# A minibinder against a DUF2750 domain-containing protein

The target, a DUF2750 domain-containing protein from Actinomycetes: MSQSGSQAAAFFREVAEHRQVWWVGDDGGSPAPETGGGQRAFPYWSSEARARRAADTWGGGLRAVSMPLDVWRERALPDLAGDGYLVGINWTGDRLVGWEFTVAEVLNRLDHALGEGPYAEGSR

The starting design, a 90-residue minibinder: GVRVRARGRTVRVTLPPSRGRAEALRILRRLARAVRREPDALRLEIVWGPSEDGVVADFNFRPPPDDPDAEAKFRRLARRIRELARRLAR

Modelled complex:
Amino acid sequence: MSQSGSQAAAFFREVAEHRQVWWVGDDGGSPAPETGGGQRAFPYWSSEARARRAADTWGGGLRAVSMPLDVWRERALPDLAGDGYLVGINWTGDRLVGWEFTVAEVLNRLDHALGEGPYAEGSR
Amino acid sequence: GVRVRARGRTVRVTLPPSRGRAEALRILRRLARAVRREPDALRLEIVWGPSEDGVVADFNFRPPPDDPDAEAKFRRLARRIRELARRLAR
Repeated sequence: MSQSGSQAAAFFREVAEHRQVWWVGDDGGSPAPETGGGQRAFPYWSSEARARRAADTWGGGLRAVSMPLDVWRERALPDLAGDGYLVGINWTGDRLVGWEFTVAEVLNRLDHALGEGPYAEGSR
Repeated sequence: GVRVRARGRTVRVTLPPSRGRAEALRILRRLARAVRREPDALRLEIVWGPSEDGVVADFNFRPPPDDPDAEAKFRRLARRIRELARRLAR
């Protein structure tokens, strides 16, 4: 069971504003631990600074890597859904825990963050 | 030992919990790096970590959408991943 937290709320606000997401990894891949309930979660961060702290916490030479929001929304997230992964959001702390969501939940929250009022007028 | 299963476009390699988490992670990260040297391995998204069944690495194949050889490439990658996994997990 995930907890509500300011880190998850900040994620959608920051991603809507900056139009980028970050993950961590290297040429040998990325950590995607099993969470409660037995599903794997692939974590993402809403800023380079957040991702760099996570990479430092995990060690082993992992790097922060960005991708455009449209690529994440239209390609990465559907791939995760097809593979049965949950999505981790702004995980922090020495155990790197935080919110996890289904892909459908992420897309719904992202749509709200991008499509509300003033944001919709500026999207063109 | 090591279990290797291919389904869809994913090859999953599992090392049992009896091997010890740290050793299993070292083996799976070595496996991932060895697999990365194979042809077509650029199209693999590799993830790893602990799970209820032990320590797992997933090799998710992401071919270009118009690649007519995607299935054959996946089969070759899966066969090679199995070979490498059995060797490195010994």

The site centered on a target loop running from Asp26 to Glu34. Binder helix 1 faced its Asp26, Asp27 and Gly28, while binder strand 3 paired with its backbone from Ser30 onward. Side chains from the binder's sheet and an adjoining loop met a neighboring patch of target residues: Arg40, Phe42, Asp79, Asp83 and Tyr85. All structures and binding effects described here were computed, not measured.

## Strand 3 and the surface facing it

Glu45Arg, in binder strand 3, gave a large predicted gain. The glutamate had held a negative charge close to target Asp83. Arginine formed a salt bridge with that aspartate and laid its long side chain against target Phe42 and Leu80. Replacing repulsion with attraction probably explained much of the gain. This variant became the template, the best design so far and the basis for further mutations.

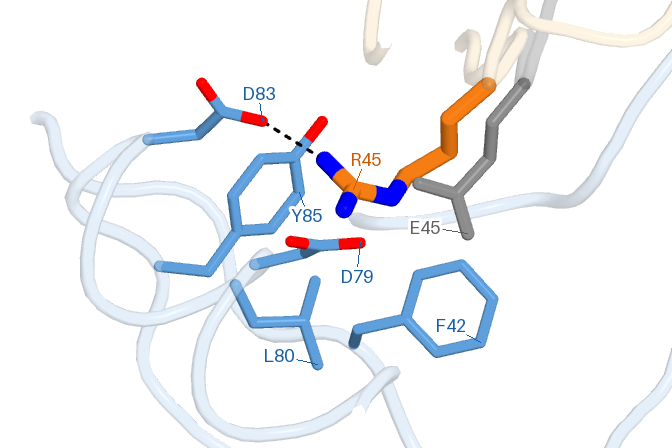
Glu45Arg, with the old side chain in gray, the new one in orange, and target Phe42, Asp79, Leu80, Asp83 and Tyr85 in blue. Dashes in these pictures mark polar contacts in a single prediction; only those that persist from model to model count as bonds in the text.

Ile46Leu, one position along the strand, was disfavored by the calculation. Like isoleucine, leucine touched target Gly29 and kept a backbone hydrogen bond with Ser30, and it also reached Gly28. However, binder Trp48 lost its hydrogen bond to the Gly28 backbone, suggesting that moving the side-chain branch disturbed the fit against the loop.

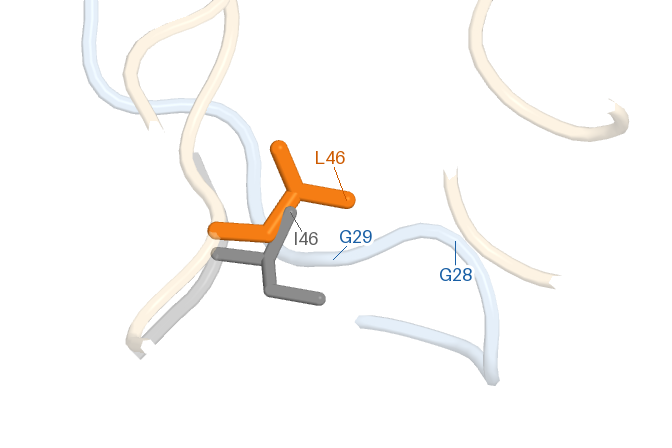
Ile46Leu beside target Gly28 and Gly29.

Arg45Ala was inferior to the template by the score. The methyl group made no lasting contact with the target, giving up both the Asp83 salt bridge and the packing against Phe42 and Leu80. Merely avoiding a negative charge here was apparently not enough.

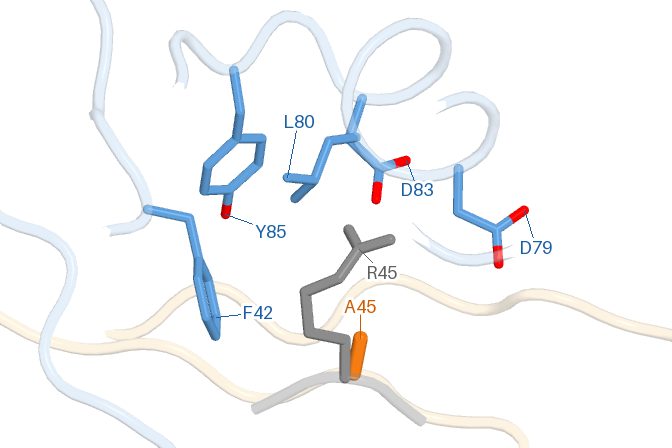
Arg45Ala with target Phe42, Leu80 and Asp83.

## Helix 1 and the face of the sheet

Ala32Leu, in binder helix 1, was predicted to be strongly deleterious. Both side chains rested on target Gly28, but with leucine, binder Arg12, Arg45 and Val47 lost contacts with target Glu34, Phe42 and Arg40, respectively. Extra bulk at this close approach may have shifted the sheet.

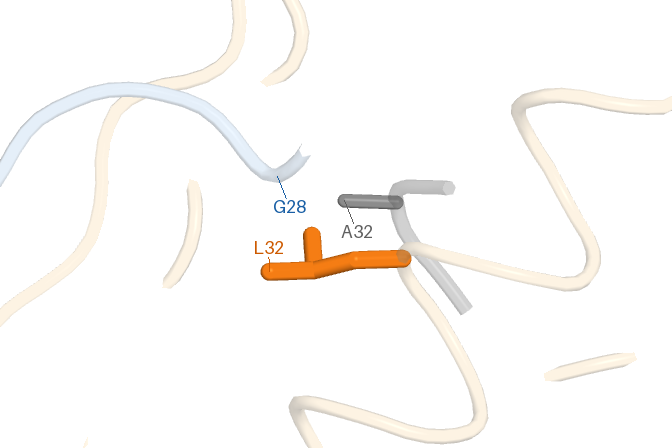
Binder Ala32Leu next to target Gly28.

In strand 4, Asn60Ile brought a large predicted loss. Asparagine had touched target Asp83 and Tyr85 and hydrogen-bonded to the tyrosine. Isoleucine, which has no polar side-chain group, kept only the packing against Tyr85. The missing hydrogen bond was a likely cause.

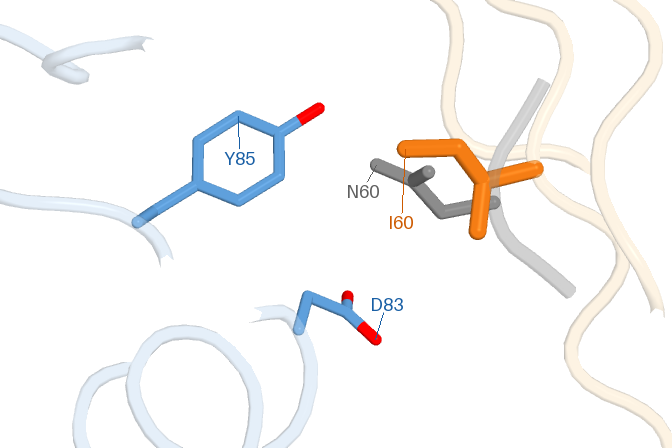
Asn60Ile with target Asp83 and Tyr85.

Arg29Ser, in helix 1, was strongly disfavored by the calculation. Arginine had linked two target loops, through a salt bridge to Asp26 and a hydrogen bond to the Gly60 backbone. Serine still hydrogen-bonded to Asp26, but it carried no charge and seemed too short to reach Gly60.

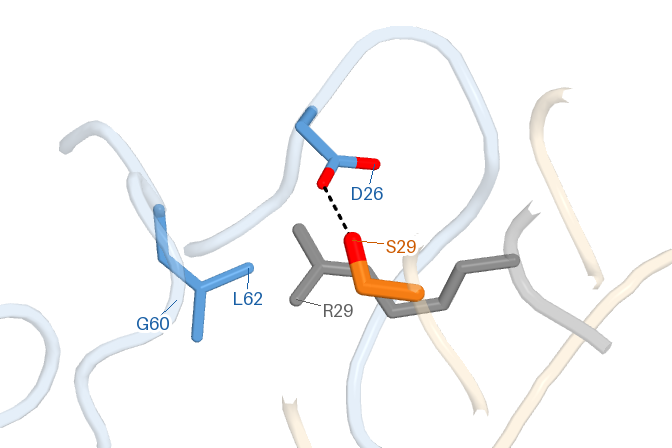
Arg29Ser with target Asp26, Gly60 and Leu62.

Arg29Leu was far inferior by the score. Its hydrocarbon side chain could replace neither of arginine's polar bonds, to target Asp26 and Gly60, and it found no stable contact of its own. A hydrophobic residue appeared ill suited to this acidic spot.

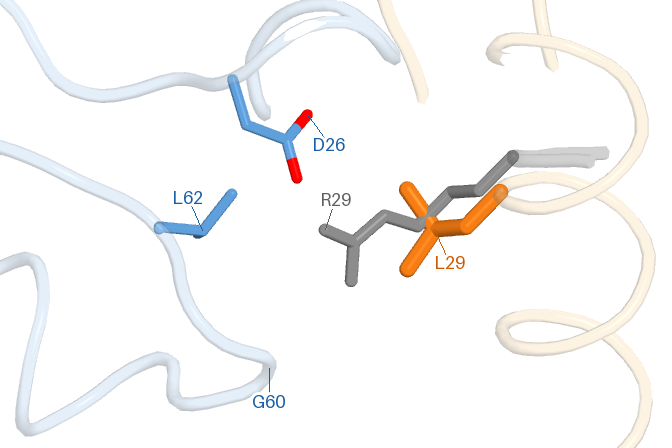
Arg29Leu with target Asp26, Gly60 and Leu62.

Back on strand 3, Arg45Ser produced a predicted loss. Serine kept none of arginine's contacts with target Phe42, Leu80 and Asp83. As with alanine, the salt bridge from binder Arg12 to target Glu34 also disappeared. A small polar group was evidently no substitute for length and charge.

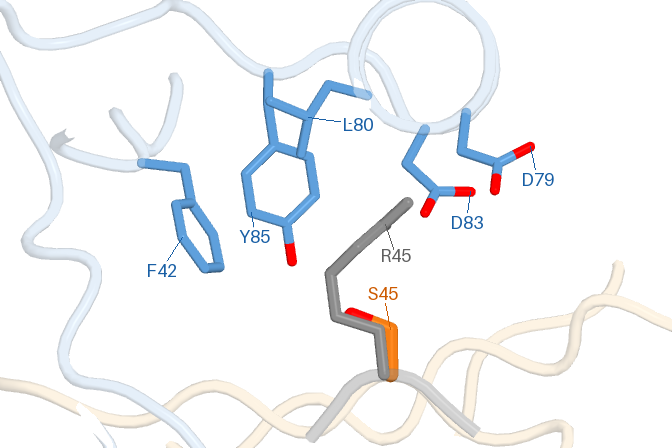
Arg45Ser with target Phe42, Leu80 and Asp83.

The helix mutation Arg29Lys was predicted to be deleterious, though less so than serine or leucine there. Lysine preserved the salt bridge with target Asp26 and lost only the hydrogen bond to the Gly60 backbone. The comparison suggested that positive charge supplied part of arginine's value, and its broad guanidinium group, able to serve two partners, supplied more.

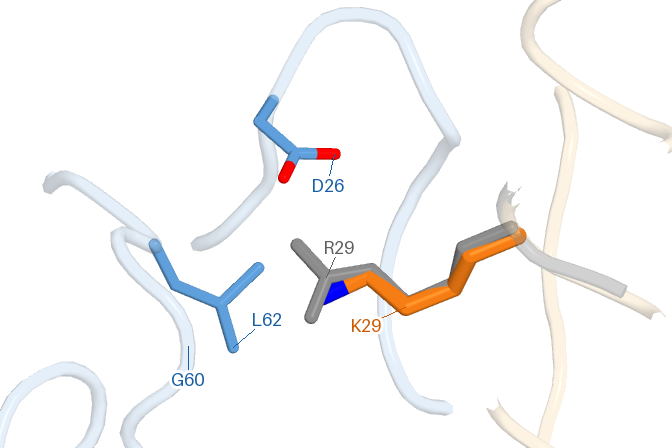
Arg29Lys with target Asp26, Gly60 and Leu62.

The calculation disfavored Arg45Asn. Asparagine only grazed target Phe42, with neither the Leu80 contact nor the Asp83 salt bridge. Like alanine and serine, it was short and uncharged, which probably accounted for their similar outcomes.

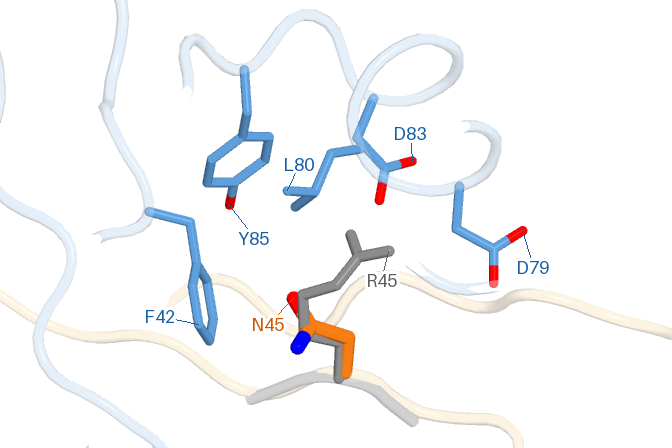
Arg45Asn with target Phe42, Leu80 and Asp83.

## Along the paired backbones

Ile46Gln led to a large predicted loss. The backbone hydrogen bond with target Ser30 survived, but the packing against Gly29 did not, and neighboring binder Arg45 came away from target Phe42 and Leu80. A flexible polar side chain seemed unable to seat the strand as isoleucine had.

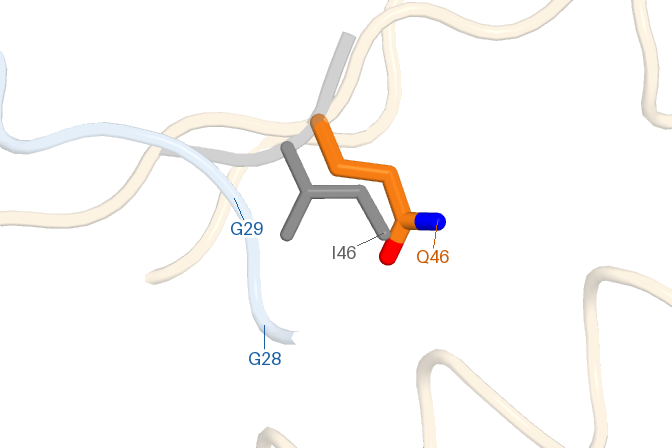
Ile46Gln beside target Gly28 and Gly29.

Pro50Glu, at the end of strand 3, was favored by the calculation and entered the template. Proline had made no persistent target contact in the previous template, and glutamate only brushed target Glu34. Elsewhere, binder Arg45 gained packing against target Tyr85, while binder Arg62 lost its salt bridge with target Asp83. These contacts did not clearly explain the gain.

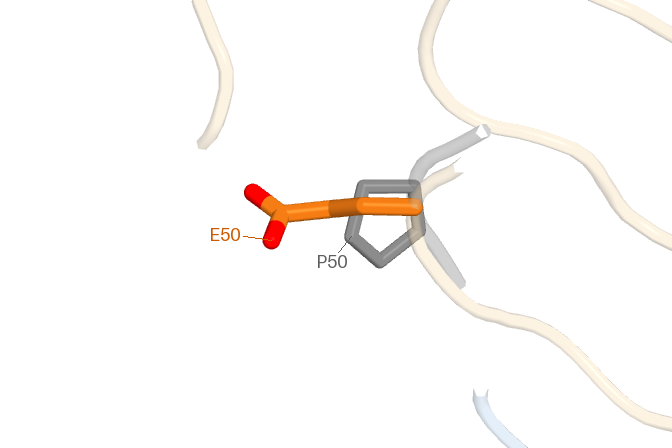
Pro50Glu, with no target residue near enough to be drawn.

Ile46Thr was predicted to be neutral, so the template kept isoleucine. Threonine retained both the packing against target Gly29 and the backbone bond to Ser30. Unlike leucine and glutamine, it shares isoleucine's branch at the beta carbon, a feature that suits strands. Shape may therefore have mattered more than hydrophobicity.

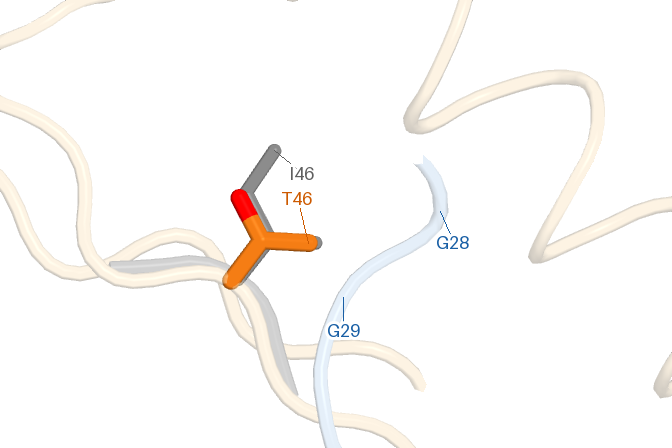
Ile46Thr beside target Gly28 and Gly29.

Glu52Asn, in the loop after strand 3, left the score essentially unchanged and was not carried forward. Glutamate had no regular target partner in the template, and asparagine made only glancing contact with target Glu34, consistent with a position at the margin of the interface.

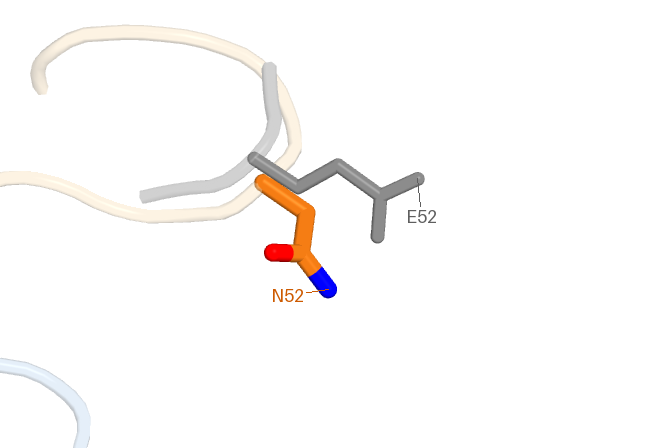
Glu52Asn, with no target residue within drawing distance.

## Helix 1 against the Asp27–Gly28 stretch

Arg33Asn was superior by the score and was added to the template. Arginine had lain against target Asp27 and Gly28, whereas asparagine both touched Asp27 and hydrogen-bonded to it. Along the helix, binder Arg21 gained a hydrogen bond to the target Trp58 backbone, and binder Leu28 met target Gly28. The shorter side chain may have let the helix settle closer, although binder Trp48 gave up its contacts with target Gly28 and Gly29.

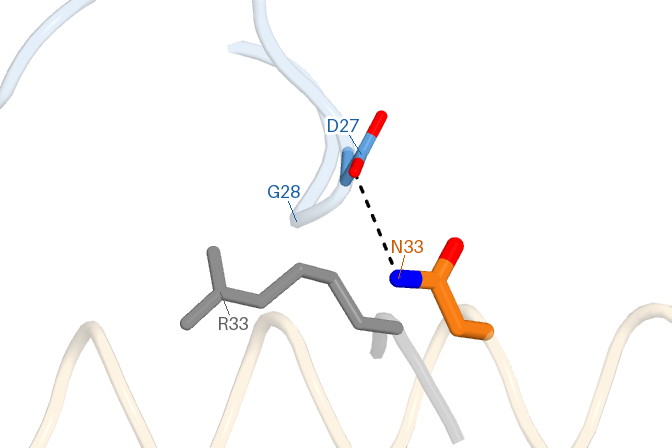
Arg33Asn with target Asp27 and Gly28.

For Leu28Ser, in the same helix, the predicted loss was large. Serine lost leucine's contact with target Gly28, and the hydrogen bonds from binder Arg21 to target Trp58 and from binder Asn33 to target Asp27 went too. New contacts around the end of strand 3 did not compensate. Leucine's bulk probably helped position the helix.

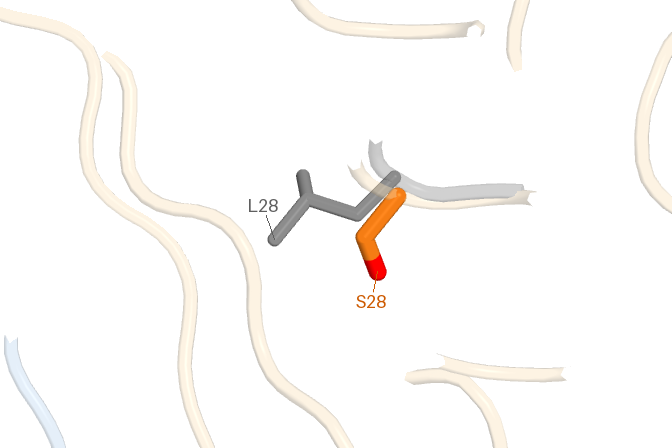
Leu28Ser, with the old binder laid onto the new pose and no target residue close enough to be drawn.

## Strands 4 and 3

Asp58Leu, in binder strand 4, was predicted to be strongly deleterious. Aspartate had formed a salt bridge with target Arg40 while lying near the like charge of target Glu34. Leucine removed both interactions and only skimmed target Arg40 and Tyr85, and binder Arg12 lost its bridge to Glu34. This network of charges was apparently worth more than relief from one repulsion.

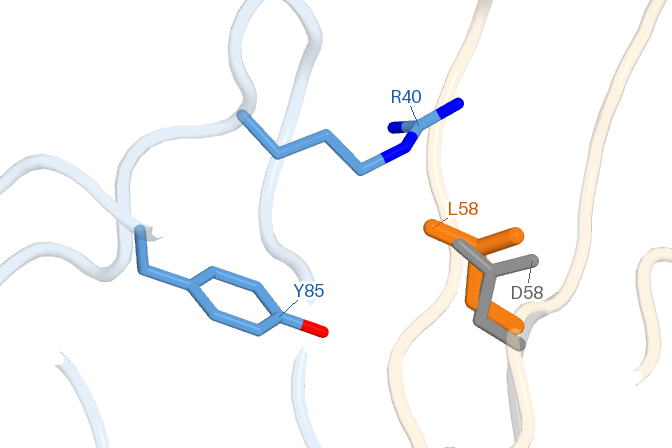
Asp58Leu with target Arg40 and Tyr85.

Ile46Tyr was far inferior by the score. No reliable bound arrangement emerged, so its contacts could not be compared with those of isoleucine at target Gly29 and Ser30. An aromatic ring may simply have been too large for the space beside the loop.

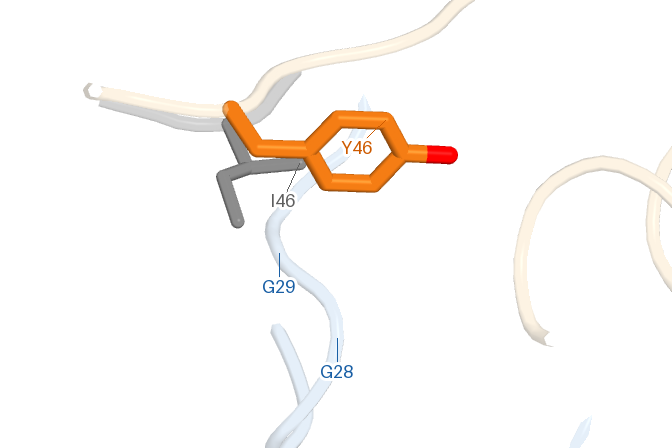
Ile46Tyr with target Gly28 and Gly29.

## The interface as a whole

The best design was Arg33Asn+Glu45Arg+Pro50Glu, which had a confidently modelled interface and represented a large predicted gain over the start.

Its sequence: GVRVRARGRTVRVTLPPSRGRAEALRILRRLANAVRREPDALRLRIVWGESEDGVVADFNFRPPPDDPDAEAKFRRLARRIRELARRLAR

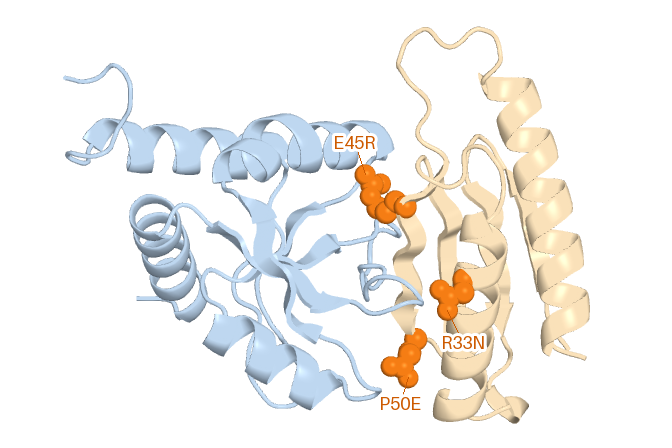
The final complex, with the target in pale blue, the binder in pale orange, and side chains that differ from the start as orange spheres.

The predictions favored a binder strand paired with the target loop, with binder Ile46 and Trp48 bonding to the backbone of target Ser30 and Ala32, and binder Val47 resting against target Phe42 and Tyr85. Around it they favored complementary charges: arginine at binder position 45 for target Asp83, arginine at 29 for target Asp26 and the Gly60 backbone, and aspartate at 58 for target Arg40. Asparagines at binder positions 33 and 60 supplied hydrogen bonds to target Asp27 and Tyr85. Glutamate was preferred to proline at 50, for no clear structural reason.

Near the target's Gly28 and Gly29, the predictions favored particular shapes: alanine at binder position 32, leucine at 28, and beta-branched isoleucine or threonine at 46. They disfavored extra bulk at 32 or 46, a small polar residue at 28, an acidic or short side chain at 45, and hydrophobic replacements for the polar contacts at 29, 58 and 60.